# Designing an antibody against Cas2

The target is the CRISPR-associated endoribonuclease Cas2 from Negativicutes, possibly a single domain of it: MKKFIVLIIYDIVDNKIRLKMVKCLERYGVRVQKSAFEALLNRKQYDAMIRQCSRLINPNIDSLRIYILDDLVKIYTWGIGERKEQDCVIL

The starting binder is an antibody Fv: VH: EVQLQESGPGLVKPSQSLSLTCTVTGYSITNFAFWNWLRQLPGNKLEWMGYIRPGDMTTYNPSLKRRISITRDTSKNQFFLQLNSVTTEDTATYYCARILYSSLGEEAYWGQGTSVTVSS VL: DIQMTQTTSSLSASLGDRVTISCRASQDTRDELNWYQQKPDGTVKLLIYYADSLASGVPSRFSGSGSGTDYSLTISNLDQDDIATYFCQQYWDPPLTFGGGTKLEIK

The site is a helical face carrying target R43, Y46, D47, I50, R51, S54 and R55, flanked by a loop at I57 to N60 and by strand residues F4 and I68. Binder residues are labelled heavy or light and numbered sequentially along each chain; unlabelled residues are the target's.

All structures here are computed, so every effect on binding is a prediction, not a measurement. Each trial edits the current lead, initially the starting design, and is compared with it.

## CDR-H3 and its neighbours

Trial 1. What's the likely effect of heavy F32L, heavy S103R and light W92R?

Prediction: Likely a large loss in binding. In the lead, heavy F32 packs against I50 and I66, heavy S103 hydrogen-bonds to the backbone of R55 and I57, and light W92 grazes R51. The variant has no reliable pose, and the three edits cannot be judged separately.

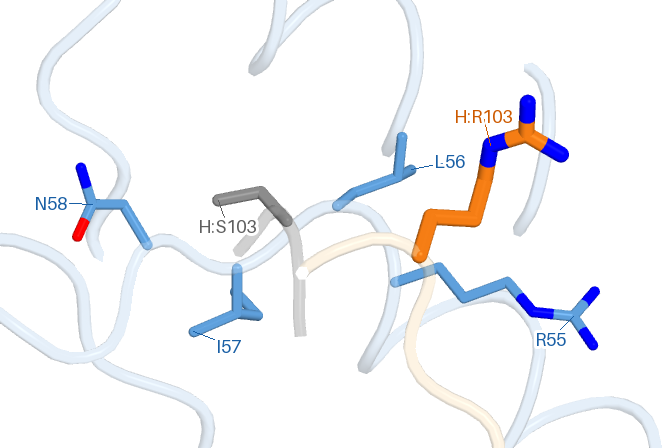
Heavy S103R overlaid on the lead's pose near target R55 to N58, with the old side chain gray, the new one orange and target residues blue. These views use one predicted model apiece and draw its polar contacts as dashes; the text follows the consensus of the predictions, so the two can differ.

Trial 2. After heavy S102Y, does the binder attach better than before?

Prediction: No, it attaches far less well. Heavy S102, in CDR-H3, rests against P59. With tyrosine, no dependable binding arrangement emerges, perhaps because the ring needs more room than this spot offers.

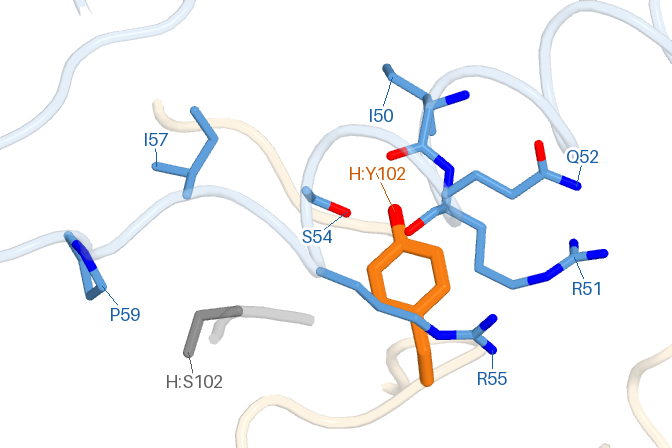
Heavy S102Y overlaid on the lead's pose near target S54, R55, I57 and P59.

Trial 3. If heavy S102N were made, would binding suffer?

Prediction: Yes, severely. Asparagine is polar like serine and only modestly larger, yet it too leaves the pose uncertain. The position facing P59 seems sensitive to even a little extra bulk.

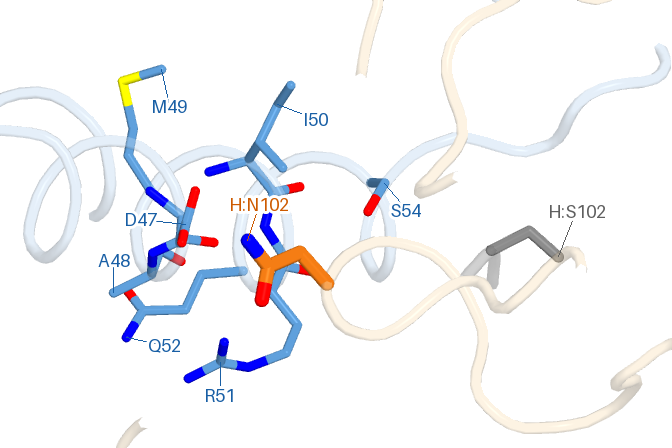
Heavy S102N overlaid on the lead's pose near target D47, I50, R51 and S54.

Trial 4. Do heavy Y101L, heavy S102D and light D93L reduce the binder's hold?

Prediction: Yes, the hold is greatly reduced. The edits remove a ring lying against R51, the serine beside P59 and a salt bridge to K44, respectively. No convincing complex forms. The earlier substitutions at heavy 102 make the aspartate a suspect, though not a proven cause.

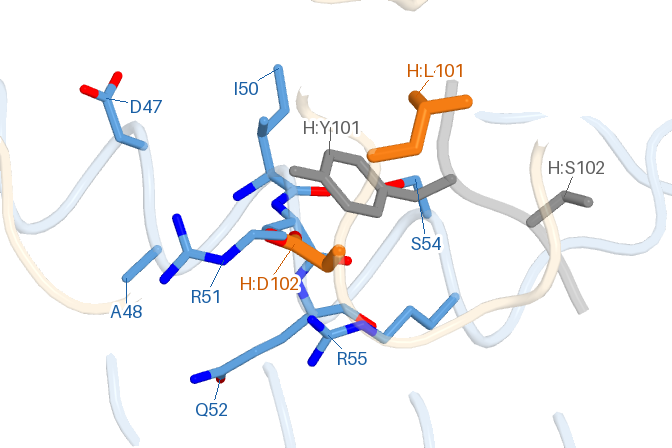
Heavy S102D and heavy Y101L overlaid on the lead's pose near target I50, R51, S54 and R55.

## The helical face

Trial 5. Would one expect heavy F34W, heavy T59I and light D93E to weaken binding?

Prediction: Yes, much weaker binding is expected. Heavy F34 sits against D47 and I50, heavy T59 hydrogen-bonds to D47, and light D93 pairs with K44. Tryptophan adds bulk, isoleucine lacks the hydroxyl, and glutamate lengthens the acid. Any of these might explain why the variant cannot be placed reliably.

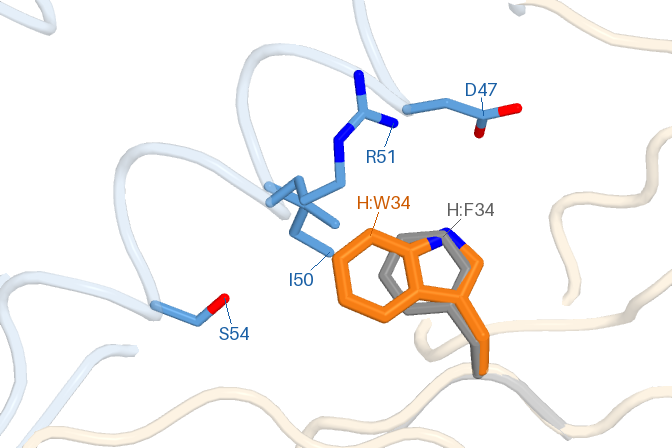
Heavy F34W overlaid on the lead's pose near target D47, I50, R51 and S54.

Trial 6. What's the likely effect of light Y91F?

Prediction: Likely a large loss in binding. Light Y91, in CDR-L3, lies against R51. Phenylalanine keeps the ring and drops only the hydroxyl, yet the pose becomes uncertain. That hydroxyl shows no bond to the target, so the contacts do not explain the loss.

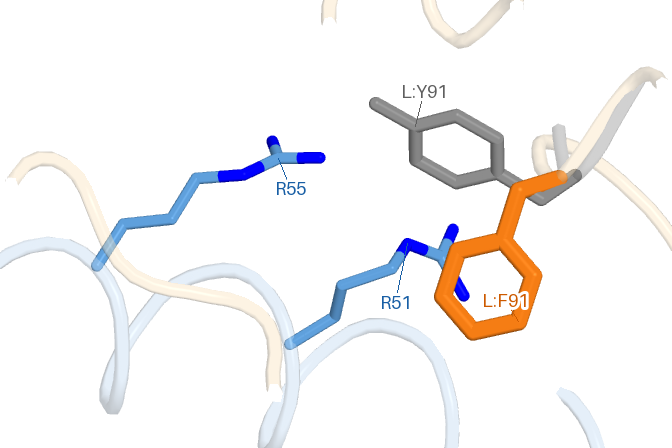
Light Y91F overlaid on the lead's pose near target R51 and R55.

Trial 7. With heavy R53Y, heavy S103R and light W92R, does the binder attach better?

Prediction: Yes, it attaches better, and this variant becomes the current lead. Heavy R53, in CDR-H2, forms a salt bridge with D47 but lies near the similarly charged R43. Tyrosine gives up both the bridge and the possible repulsion, keeping contact with Y46 and adding I50.

Heavy R103 retains the backbone bonds to R55 and I57, packs against I17, L56 and N58, hydrogen-bonds to the L56 backbone and pairs with D62. Light R92 makes a backbone hydrogen bond to R51. Light P94 settles against R51, while light E32 loses its bridge to R51, and light Y50 and light Y91 lose their packing.

Both new arginines also appear in trial 1, so their context matters: keeping heavy F32, adding heavy Y53, or both may make the difference.

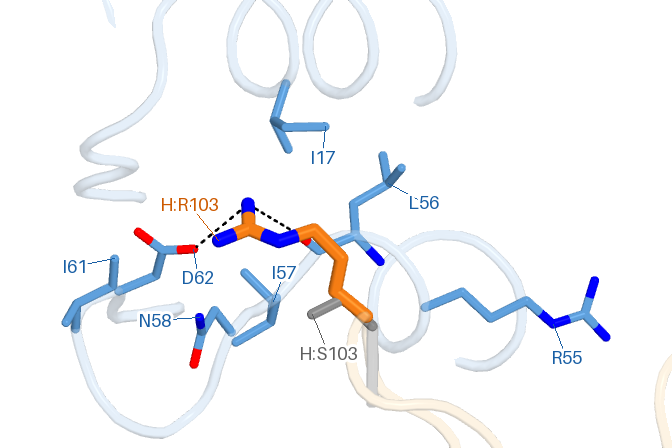
Heavy S103R near target I17, R55 to N58 and D62.

Trial 8. If heavy S102A were made, would binding suffer?

Prediction: Yes, binding would suffer. Alanine loses serine's contact with P59 and only brushes R55. Heavy R103 also loses its packing on N58, and heavy L104 on P59. Since both smaller and larger residues fare worse, serine may have the size and polarity needed to seat this loop.

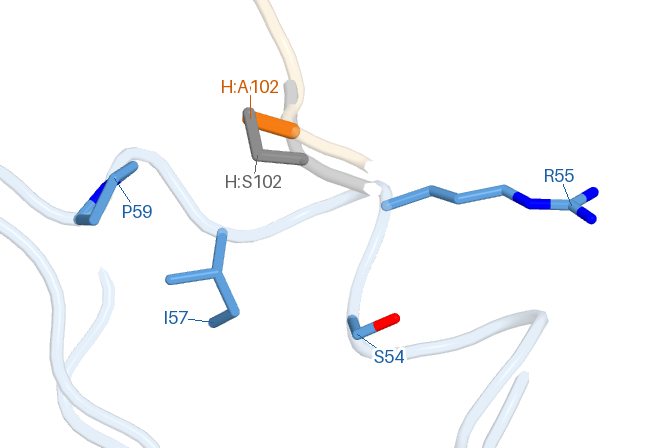
Heavy S102A near target S54, R55, I57 and P59.

Trial 9. Do light Y50E, light Y91D and light P94Q loosen the hold?

Prediction: No, the hold is about the same, and the lead stays. Replacing two tyrosines that make little contact, light E50 forms a salt bridge with R55, and light D91 with both R51 and R55. Light Q94 trades packing on R51 for a hydrogen bond to D47. Heavy Y101 gains packing on R55 as light E32 loses it. The cost of stripping water from the new charges may offset their attraction.

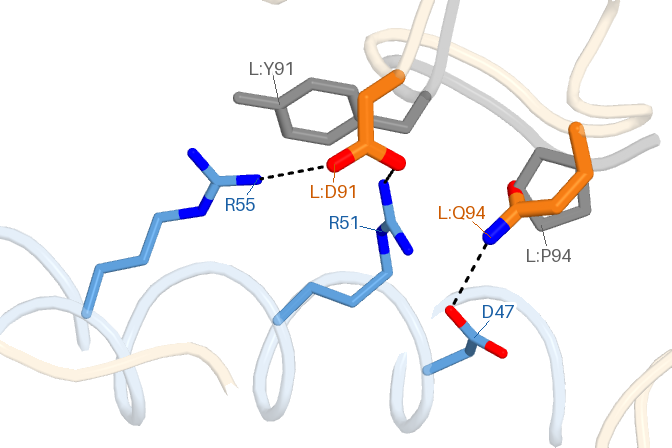
Light Y91D and light P94Q near target D47, R51 and R55.

Trial 10. Would one expect heavy Y51L, heavy S102D and light P94Y to weaken binding?

Prediction: Yes, much weaker binding is expected, with no trustworthy pose. Heavy Y51 hydrogen-bonds to D47 and R51, which a leucine side chain cannot do. The other edits replace the serine beside P59 and put a large ring where proline meets R51. Each is a plausible contributor.

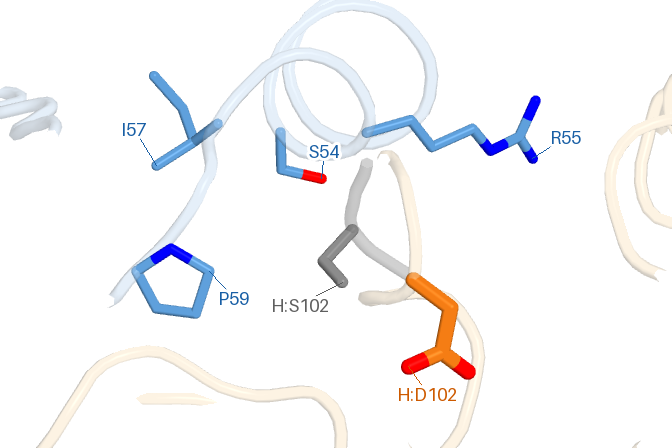
Heavy S102D near target S54, R55, I57 and P59.

Trial 11. What's the likely effect of heavy Y53W, heavy Y101H and light P94Q?

Prediction: Likely a large loss in binding. Heavy W53 keeps Y46 but packs against D47 instead of I50. Heavy H101, like the tyrosine it replaces, only skims S54 and R55. Light Q94 again swaps R51 packing for a bond to D47. These modest shifts do not account for so large a drop.

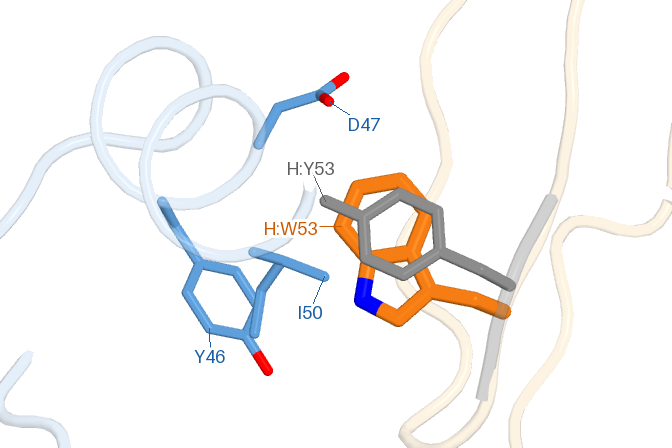
Heavy Y53W near target Y46, D47 and I50.

Trial 12. After heavy Y51H, heavy Y53I and light E32Q, does the binder attach better?

Prediction: No, about as before, so the lead is unchanged. Heavy H51 keeps the hydrogen bond to D47 but not to R51. Heavy I53 packs against Y46 and D47, leaving I50, and neutral light Q32 forfeits the salt bridge to R55. Light P94 leaves R51, while the heavy P54 backbone gains a bond to Y46, perhaps compensating. Evidently, losing I50 contact at heavy 53 need not be costly.

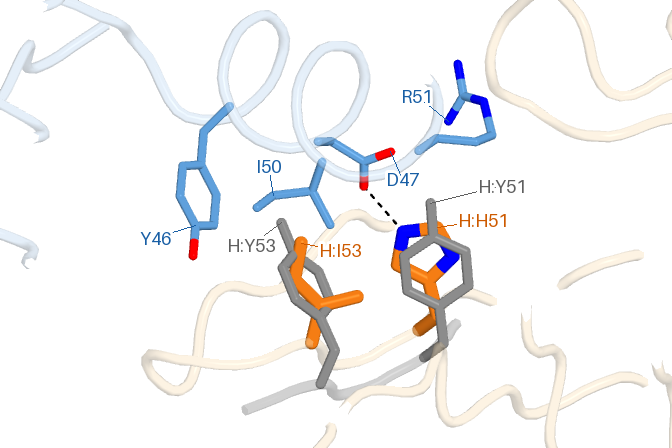
Heavy Y53I and heavy Y51H near target Y46, D47, I50 and R51.

Trial 13. If heavy F34R, heavy Y101I and light D93L were made, would binding suffer?

Prediction: Yes, severely, and the pose is unresolved. Heavy F34 packs against I50 and R51, where arginine could bring positive charge beside a nonpolar residue and a like charge. Heavy Y101 and light D93 touch the target only lightly. That points toward heavy F34R, although it is not tested alone.

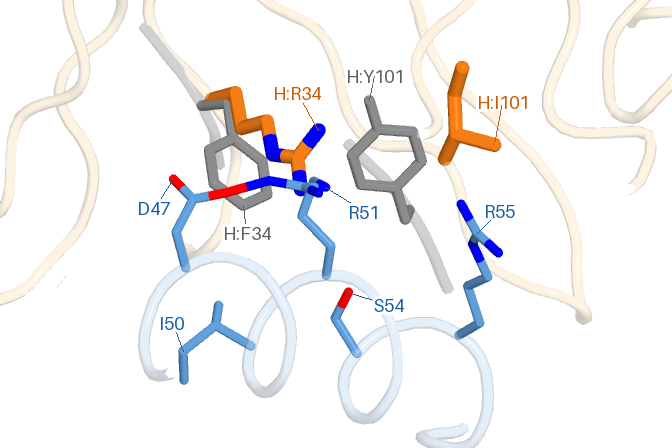
Heavy F34R and heavy Y101I overlaid on the lead's pose near target I50, R51, S54 and R55.

## The rim of the site

Trial 14. Do heavy Y53Q, heavy T58V and heavy R103T reduce the hold?

Prediction: Yes, the hold is greatly reduced, and no credible pose remains. Glutamine replaces the ring against Y46 and I50, and valine alters a residue whose backbone bonds to R43. Threonine puts a short, branched side chain where heavy R103 pairs with the backbone of R55 and I57, possibly disturbing that geometry. The causes cannot be separated.

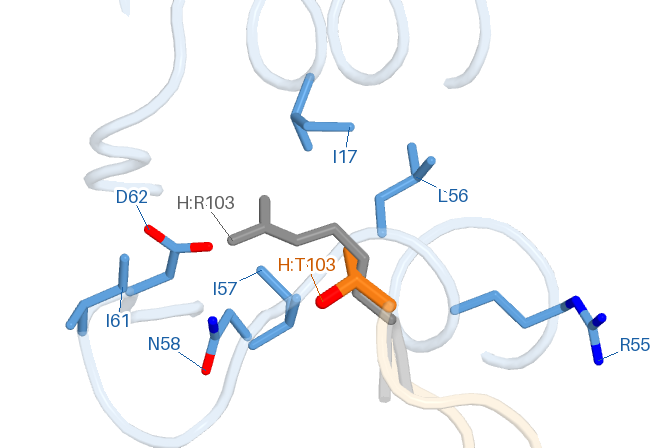
Heavy R103T near target I17, R55 to N58 and D62.

Trial 15. Would one expect light E32D to weaken binding?

Prediction: No, better binding is expected, and this becomes the current lead. In CDR-L1, glutamate both packs against R55 and forms a salt bridge with it; aspartate keeps only the bridge. The shorter acid may pay less in lost flexibility, but the contacts alone do not explain the gain.

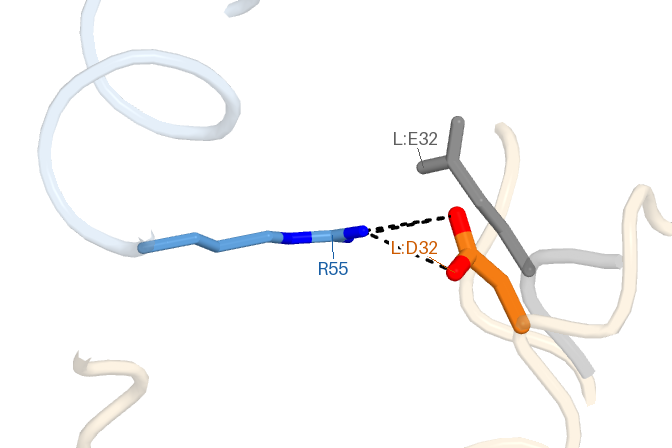
Light E32D beside target R55.

Trial 16. What's the likely effect of heavy R103A?

Prediction: Likely a gain in binding, and the edit is carried forward. Alanine gives up packing on I17 and L56, keeps N58 and adds I57. The backbone bonds to R55 and I57 persist, and heavy Y53 gains a hydrogen bond to D47. This suggests that the main chain does much of the work here and a long side chain is unnecessary.

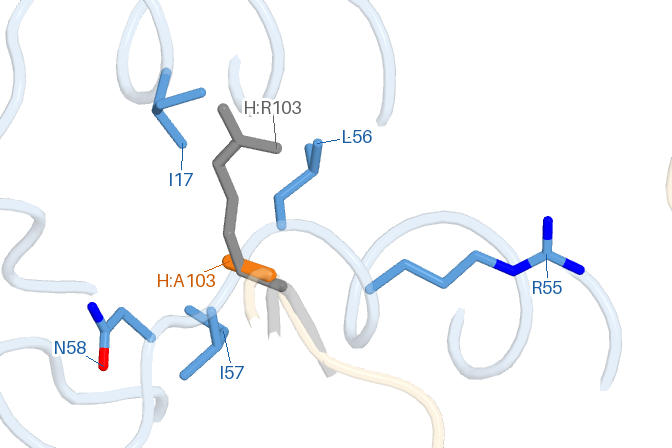
Heavy R103A near target I17 and R55 to N58.

Trial 17. After heavy E106Q, does the binder attach better?

Prediction: No, about as before, and the edit is not kept. Neither residue makes lasting contact with the target from this CDR-H3 position. Heavy T58 gains hydrogen bonds to R43, without evident benefit.

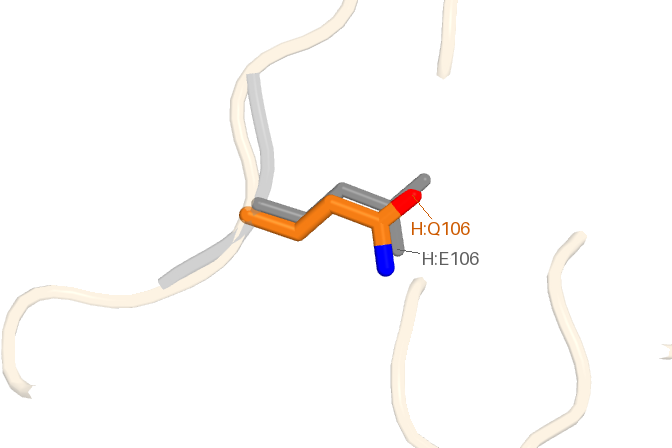
Heavy E106Q, with no target residue close enough to be drawn.

## The interface as a whole

The best design comes from trial 16 and differs from the start by heavy R53Y, heavy S103A, light E32D and light W92R. Its interface is modelled with confidence, and it is predicted to bind far better than the start.

Its sequence is: VH: EVQLQESGPGLVKPSQSLSLTCTVTGYSITNFAFWNWLRQLPGNKLEWMGYIYPGDMTTYNPSLKRRISITRDTSKNQFFLQLNSVTTEDTATYYCARILYSALGEEAYWGQGTSVTVSS VL: DIQMTQTTSSLSASLGDRVTISCRASQDTRDDLNWYQQKPDGTVKLLIYYADSLASGVPSRFSGSGSGTDYSLTISNLDQDDIATYFCQQYRDPPLTFGGGTKLEIK

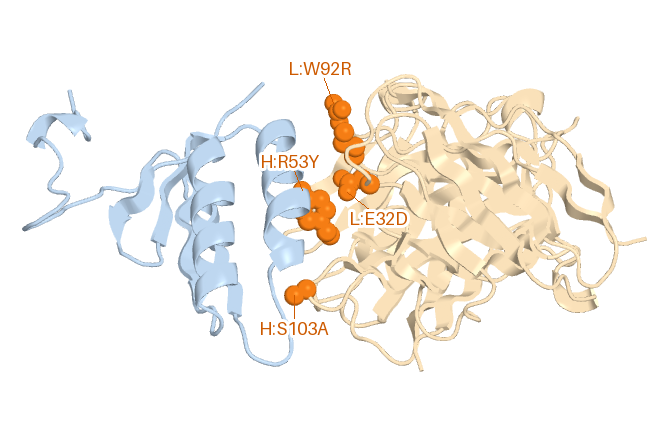
The final complex, with the target pale blue, the binder pale orange and side chains that differ from the start as orange spheres.

What does this target want from a binder?

On the helical face, the predictions favor nonpolar cover for Y46 and I50, supplied by heavy F32, heavy F34, heavy Y53 and heavy M57, which also reaches I68. D47 is served by neutral hydrogen-bond donors: heavy Y51, heavy Y53 and heavy T59. R51 meets the backbone of light R92 and the ring of light P94, while R55 suits a short acid at light 32, with heavy Y101 packed alongside.

At the target's loop, the predictions favor serine at heavy 102 and alanine at heavy 103, with backbone bonds to R55 and I57 and heavy L104 against N58 and P59.

Above all, they argue against replacing heavy S102. Light Y91F fares badly in the starting design, and edits to heavy F32, heavy F34 and heavy Y101 deserve caution, though they appear only in combinations. Extra salt bridges around R51 and R55 bring no predicted gain in the combination tried, so close fit seems to matter more than added charge.